# Substitutions in a nanobody against a bacterial M23 peptidase domain

The target is a bacterial peptidase M23 domain-containing protein. Its binding site consists mostly of strands and loops, mixing polar and hydrophobic residues.

Target sequence: MGKNILQSPTGQGVRVDNMGDGHYGAQRNRNGHTYPHKGVDFLCKPGQSVVSPISGTITRLARPYSKGPYSGCVIENKKIKIKMFYVDVPPQAAGKAVFRGEHIGIAQDISLKYGREMKPHIHMQVERVDPELLLQEGL

Starting nanobody: EVQLVESGGGLVQAGGSLRLSCVASGITLGGYANAWYRQPPGNERDWVATIIKTTLVYADSVKGRFTVSRDNAKNTLYLQMNSLEPEDTATYYCWDHRAWIWGQGTLVTVSS

The two are predicted to dock like this:
Amino acid sequence: MGKNILQSPTGQGVRVDNMGDGHYGAQRNRNGHTYPHKGVDFLCKPGQSVVSPISGTITRLARPYSKGPYSGCVIENKKIKIKMFYVDVPPQAAGKAVFRGEHIGIAQDISLKYGREMKPHIHMQVERVDPELLLQEGL
Amino acid sequence: EVQLVESGGGLVQAGGSLRLSCVASGITLGGYANAWYRQPPGNERDWVATIIKTTLVYADSVKGRFTVSRDNAKNTLYLQMNSLEPEDTATYYCWDHRAWIWGQGTLVTVSS
């Protein structure tokens, strides 16, 4: 064993900047309501290739907001379901099979919405996981 | 019959230049993002450059040496590669984001 279950979608580290901490569980505030960050924000270069963290199917497109240009997708297999935001994924991708590490979309620039102090990043969230996937043998 | 066909690959000495072309048929380039990728021997496919409208974005490894462009009249995507290095040796692929389609690839070999 040694291979991570998930591949980084950008190949870059986790966002930490003046606007916030991109690690899972970091405090967030939306409309006066605080809650823990439910995913991980991976740094990106706008326009770069974004890859699938898992092998599976792109089951649908997803939007982080009701209006505006930002988008994303859901990728899942029997063991795990991932939601990603701030990646431009075309409608034709829905229903397509992808391998772990395969190109799925183009990084968007979320700093254009929140300002220069927020570094561009991709939000990745685990929506469902079979807990047997997380078991470690040989302890 | 939607196709992307790359050409212009070949053997070139380090420091040399090549221009790759990707001709599209069955779709019109430029309605969305177009990109170049490359796959070095024994390695995974890596992103090289993207063009979205007039915005050009490059991987750090090729910035300043490679230029992506698109000629809408010829429905062709280009990659101008200058100051080539042996590490640029790869099969180069054209990508159309809207149609979700790859070309067949063109091999570039850079000798030292």

All structures and outcomes here are computed, and none has been checked by experiment. Numbering is sequential along each chain. Each mutant is made from, and compared with, the parent sequence, meaning the best design so far.

## Y32F and Y58W

Binder Y32, in CDR1, packs against and hydrogen-bonds to target D88. Binder Y58, in CDR2, hydrogen-bonds through its backbone to target K45. Do these substitutions make the binder stickier in the model?

Prediction: Yes, stickier, and this becomes the parent sequence. F32 keeps the packing without the hydrogen bond, and W58 keeps the backbone bond. Binder H97 gains a hydrogen bond to D88, perhaps freed by the hydroxyl's removal, while binder W100 trades target I58 for Q92. Neither substitution can be credited alone.

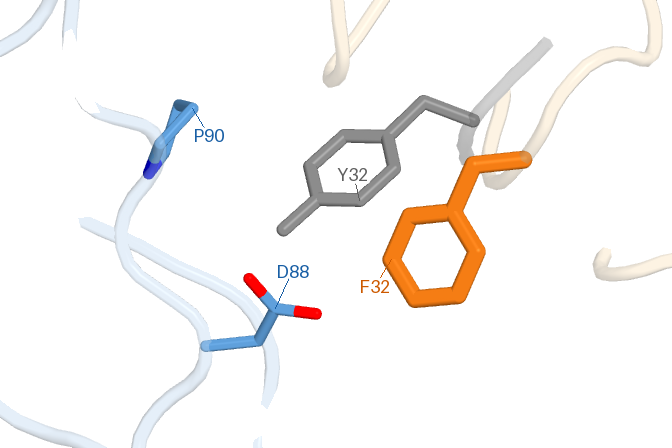
Y32F beside target D88 and P90, with the old side chain gray, the new one orange and target residues blue. Each close-up shows one of several predicted models, with close polar atoms joined by dashes; the discussion ignores those that don't recur across predictions.

## V57Y and R98N

Binder V57, in CDR2, grazes target K45 through Q48, and R98, in CDR3, grazes target P90 and Q92. Do these substitutions reduce predicted affinity?

Prediction: Yes, it seems to fall sharply. No reliable binding pose emerges. Tyrosine may be too bulky at 57, though R98N could also contribute.

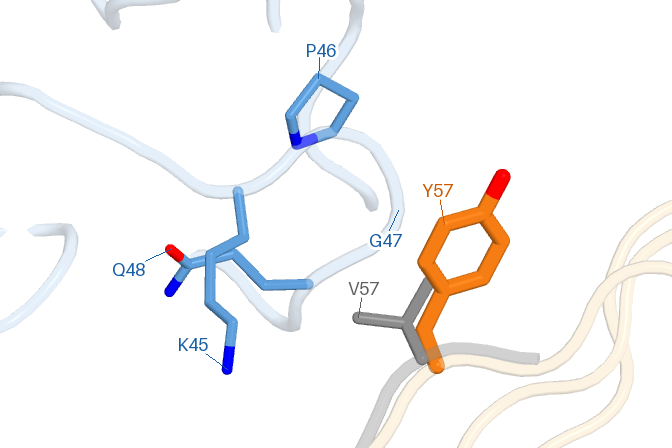
V57Y overlaid on the parent's pose, near target K45 through Q48.

## F32L, I52L and W58Y

Binder F32 rests against target D88, I52 in CDR2 brushes target G47 and I106, and W58's backbone bonds to target K45. Is modelled binding improved over the parent sequence?

Prediction: No, it declines, and the pose is uncertain. Leucine may cover D88 less well than a flat ring, but the three effects cannot be separated.

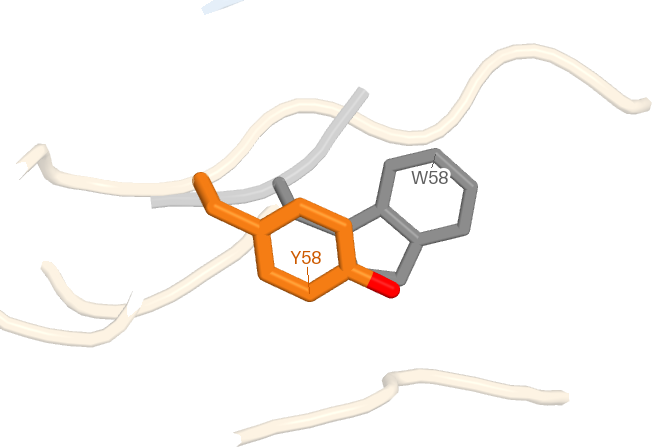
W58Y, with no target residue near enough to draw.

## F32M and W100M

Binder F32 meets target D88, while W100, in CDR3, lies against target P90, Q92, A93 and I104. Do two methionines improve predicted recognition?

Prediction: No, it worsens greatly, leaving no dependable pose. Flexible chains probably replace rigid aromatic faces poorly.

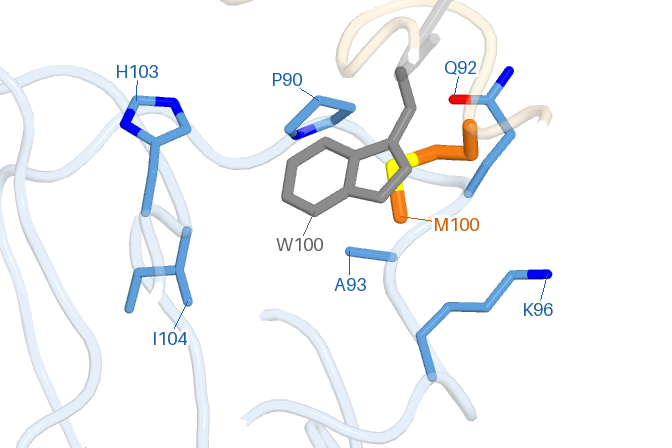
W100M near target P90, A93 and I104.

## T50N, I52V and W100Y

Binder T50, in CDR2, hydrogen-bonds to target G47's backbone, I52 skims target G47 and I106, and W100 covers the target patch around P90 and I104. Is this mutant expected to be stickier?

Prediction: Yes, stickier, and it becomes the parent sequence. N50 keeps the G47 bond, and the smaller V52 settles against G47 and I106. Y100 retains tryptophan's contacts, reaches target K96 and hydrogen-bonds to I104's backbone.

Binder F32 and A33 now meet I106 and binder V57 meets target Q48, although binder H97 loses its bond to target D88's backbone and its contact with G105. Closer packing and the new hydrogen bond may together explain the gain.

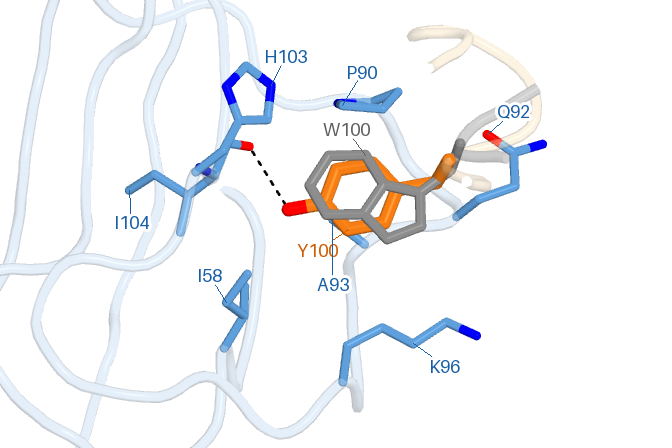
W100Y among target P90, A93, K96 and I104.

## F32Y, N50T and R98D

Binder F32 contacts target D88 and I106, N50 bonds to target G47, and R98 lightly touches target P90 and Q92. Do these substitutions lower computed affinity?

Prediction: Yes, it seems to decrease. Y32 hydrogen-bonds to D88 but leaves I106, T50 lacks the G47 bond, and D98 only grazes Q92. Binder A33 and Y100 lose I106 and Q92, respectively. The new bond apparently cannot offset these losses.

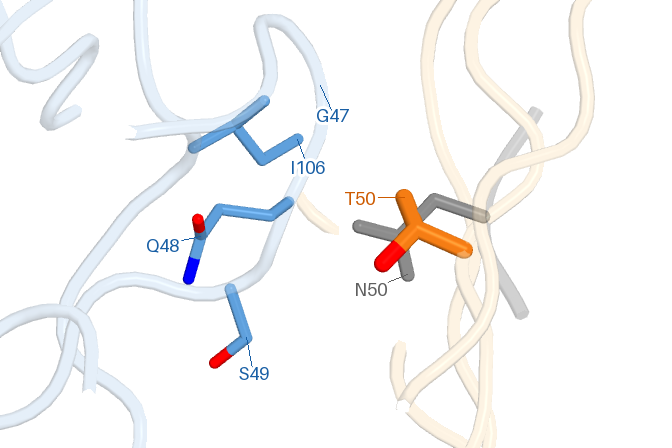
N50T near target G47, Q48, S49 and I106.

## V52I and Y100S

Binder V52 sits against target G47 and I106, while Y100 covers the target's P90 patch and bonds to I104. Does modelled binding improve on the parent sequence?

Prediction: No, it declines steeply, with no trustworthy pose. Serine keeps a hydroxyl but probably lacks the reach and packing surface that a ring supplies.

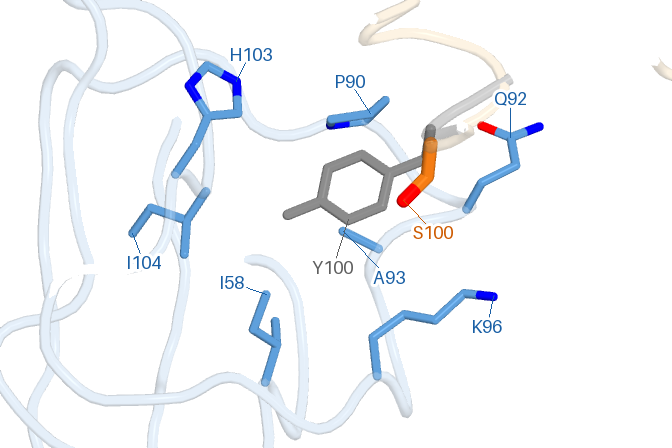
Y100S overlaid on the parent's pose, near target P90 and I104.

## N50V, V52I and Y100R

Binder N50 and Y100 hydrogen-bond to the target backbone at G47 and I104, and V52 contacts target G47 and I106. Do these substitutions confer better predicted recognition?

Prediction: No, it is far worse, and the pose is unresolved. Valine's side chain cannot hydrogen-bond, and arginine may be unwelcome beside target K96's positive charge.

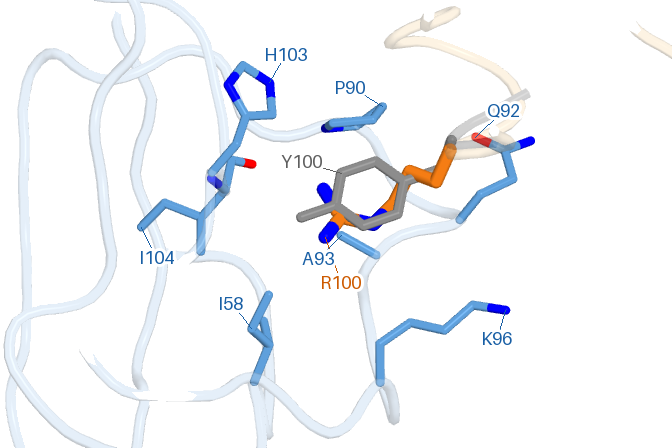
Y100R overlaid on the parent's pose, near target K96 and I104.

## F32G, R98H and Y100R

Binder F32 leans on target D88 and I106, while R98 skirts the target's P90 patch and Y100 covers it. Is this mutant stickier in the model?

Prediction: No, much less sticky, with no convincing placement. Losing both aromatic rings likely strips packing from separate parts of the site.

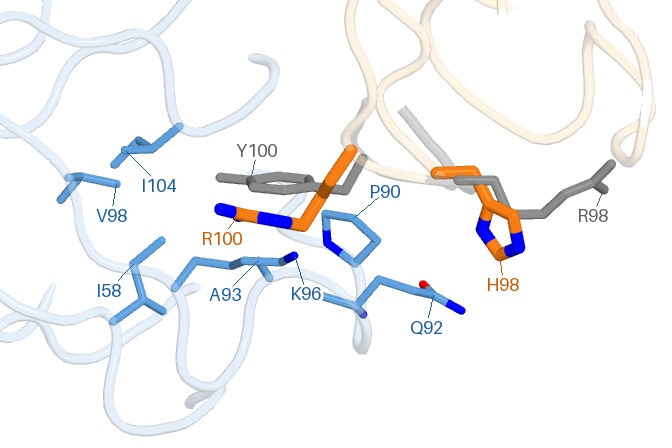
Y100R and R98H overlaid on the parent's pose, near target P90, Q92 and K96.

## N50L, V57N and H97N

Binder N50 bonds to target G47, and V57 contacts target G47 and Q48. H97, in CDR3, bonds to target D88 and nestles against D88, P90 and I106. Do these substitutions reduce expected affinity?

Prediction: Yes, it seems to drop greatly, and no clear pose forms. Leucine has no polar group for G47, and asparagine may not match histidine's packing.

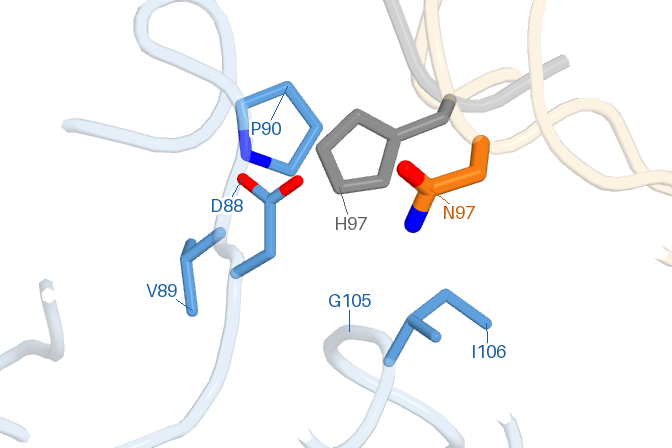
H97N near target D88, P90 and I106.

## F32V, V57K and Y100W

Binder F32 touches target D88 and I106, V57 touches target G47 and Q48, and Y100 bonds to target I104. Is predicted binding better than the parent's?

Prediction: No, far worse, without a reliable pose. Tryptophan served at 100 in earlier parents, so suspicion also falls on the lost ring at 32 and a lysine placed near target K45.

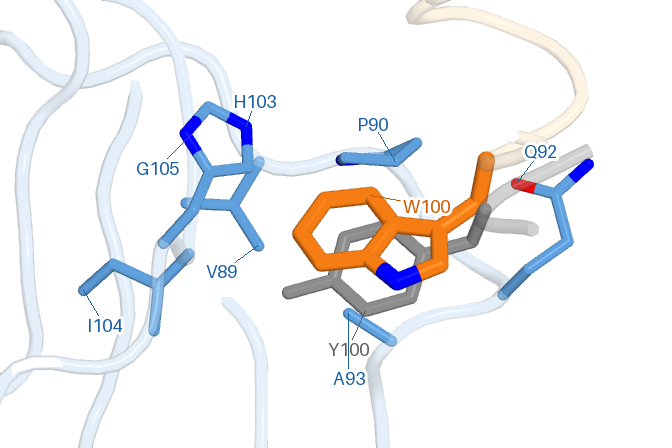
Y100W near target P90, H103 and I104.

## A33G and Y100P

Binder A33, in CDR1, contacts target I106, and Y100 spans target P90, K96 and I104. Does this pair improve modelled recognition?

Prediction: No, it worsens severely, and placement is uncertain. Both substitutions remove packing surface and may alter loop shape.

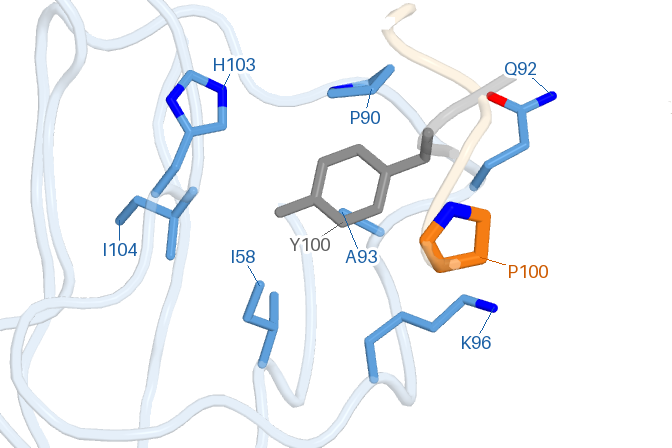
Y100P overlaid on the parent's pose, near target P90 and I104.

## V57S, W58F and Y100H

Binder V57 meets target G47 and Q48, W58's backbone bonds to target K45, and Y100 bonds to target I104. Is this mutant predicted to be stickier?

Prediction: No, much less sticky, with no settled pose. Histidine is aromatic but shorter and more polar than tyrosine, and may fit poorly. The CDR2 substitutions could also matter.

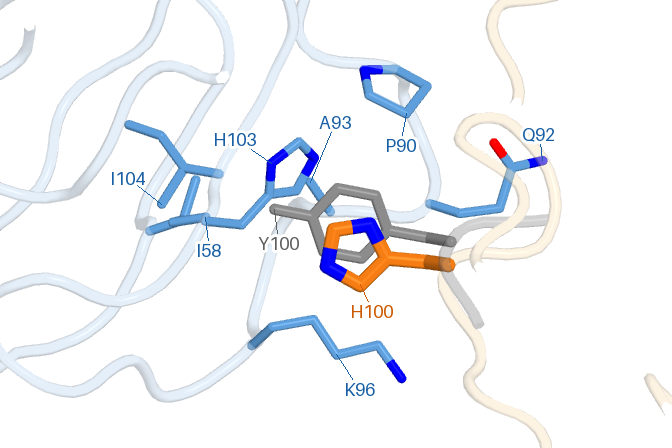
Y100H overlaid on the parent's pose, near target A93, K96 and I104.

## R98N and Y100H

Binder R98 brushes target P90 and Q92, at the edge of the patch that Y100 covers. Do these substitutions reduce computed affinity?

Prediction: Yes, it seems to fall steeply, leaving the pose undefined. With CDR2 unchanged, histidine looks more suspect, although R98N also appeared in another poor mutant.

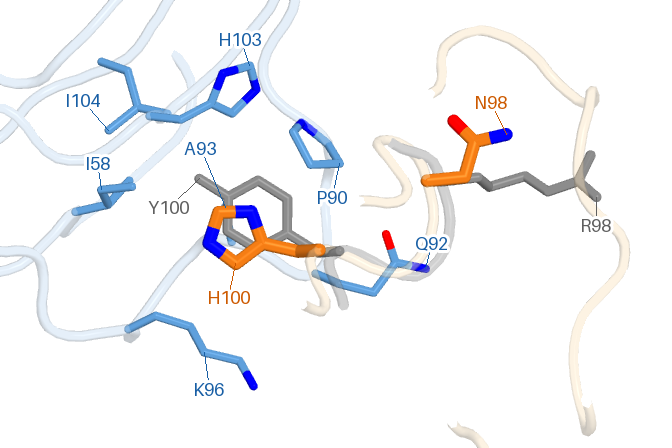
Y100H and R98N near target P90, Q92 and I104.

## F32Y and L56P

Binder F32 lies against target D88 and I106, while L56, in CDR2, makes no lasting target contact. Is modelled binding improved over the parent sequence?

Prediction: Yes, it improves, and both substitutions carry forward. Y32 packs against D88 alone, and P56 makes no consistent contact. The contacts do not explain the gain, though proline might stiffen CDR2 helpfully.

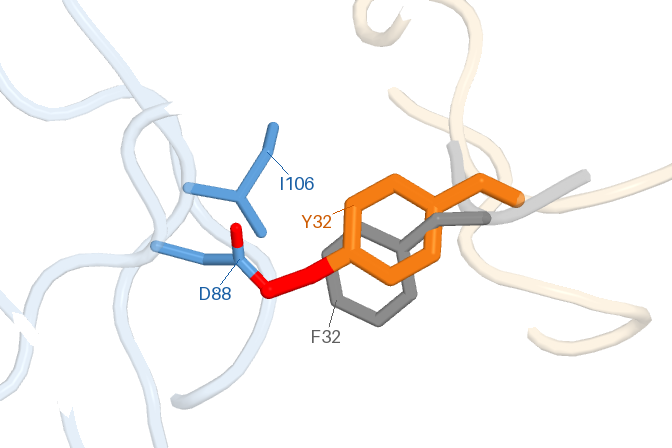
F32Y beside target D88 and I106.

## K53R and R98A

Binder K53, in CDR2, has no persistent target contact, and R98 grazes target P90 and Q92. Do these substitutions improve predicted recognition?

Prediction: No, it is about the same, so the parent sequence stays. R53 remains uninvolved and A98 grazes the same residues, suggesting that arginine at 98 contributes little.

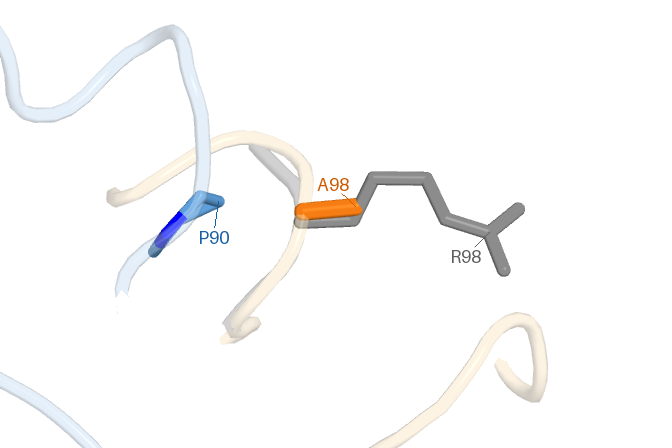
R98A beside target P90.

## The resulting design and what this target wants

The best design carries T50N, I52V, L56P, Y58W and W100Y. It is predicted to bind far better than the start, with moderate confidence in its interface.

Final sequence: EVQLVESGGGLVQAGGSLRLSCVASGITLGGYANAWYRQPPGNERDWVANIVKTTPVWADSVKGRFTVSRDNAKNTLYLQMNSLEPEDTATYYCWDHRAYIWGQGTLVTVSS

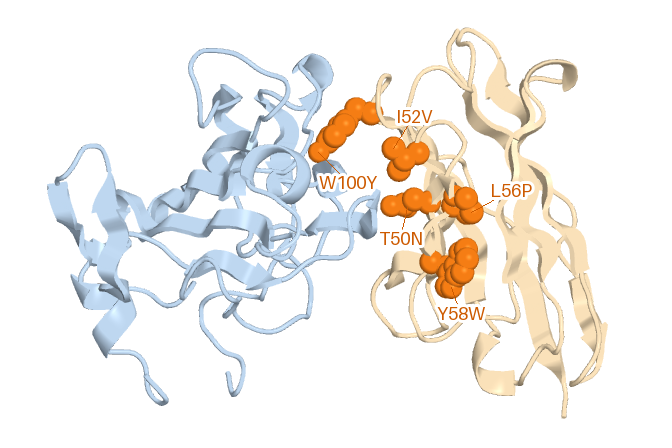
The final complex, with the target pale blue, the binder pale orange and side chains that differ from the start as orange spheres.

The predictions favor a large aromatic residue at binder position 100, especially tyrosine, which covers target P90, A93, K96 and I104 and bonds to I104's backbone. They also favor tyrosine or phenylalanine at 32 and histidine at 97 against target D88, asparagine at 50 bonding to target G47, and compact A33, V52 and V57 around target I106 and G47.

Binder W58 holds target K45 through its backbone, so the contacts give no reason to prefer its side chain. In the framework, which is never varied, Y37 hydrogen-bonds to target S49 and H103, W47 meets target Q48 and S49, and D60 forms a salt bridge with target K45. Binder W95 and W102 rest against target H103.

The predictions disfavor mutants with small, flexible or charged residues or histidine at 100, nonaromatic residues at 32, hydrophobic residues at 50, or bulky or polar residues at 57. Because every mutant combines substitutions, each of these preferences is an inference.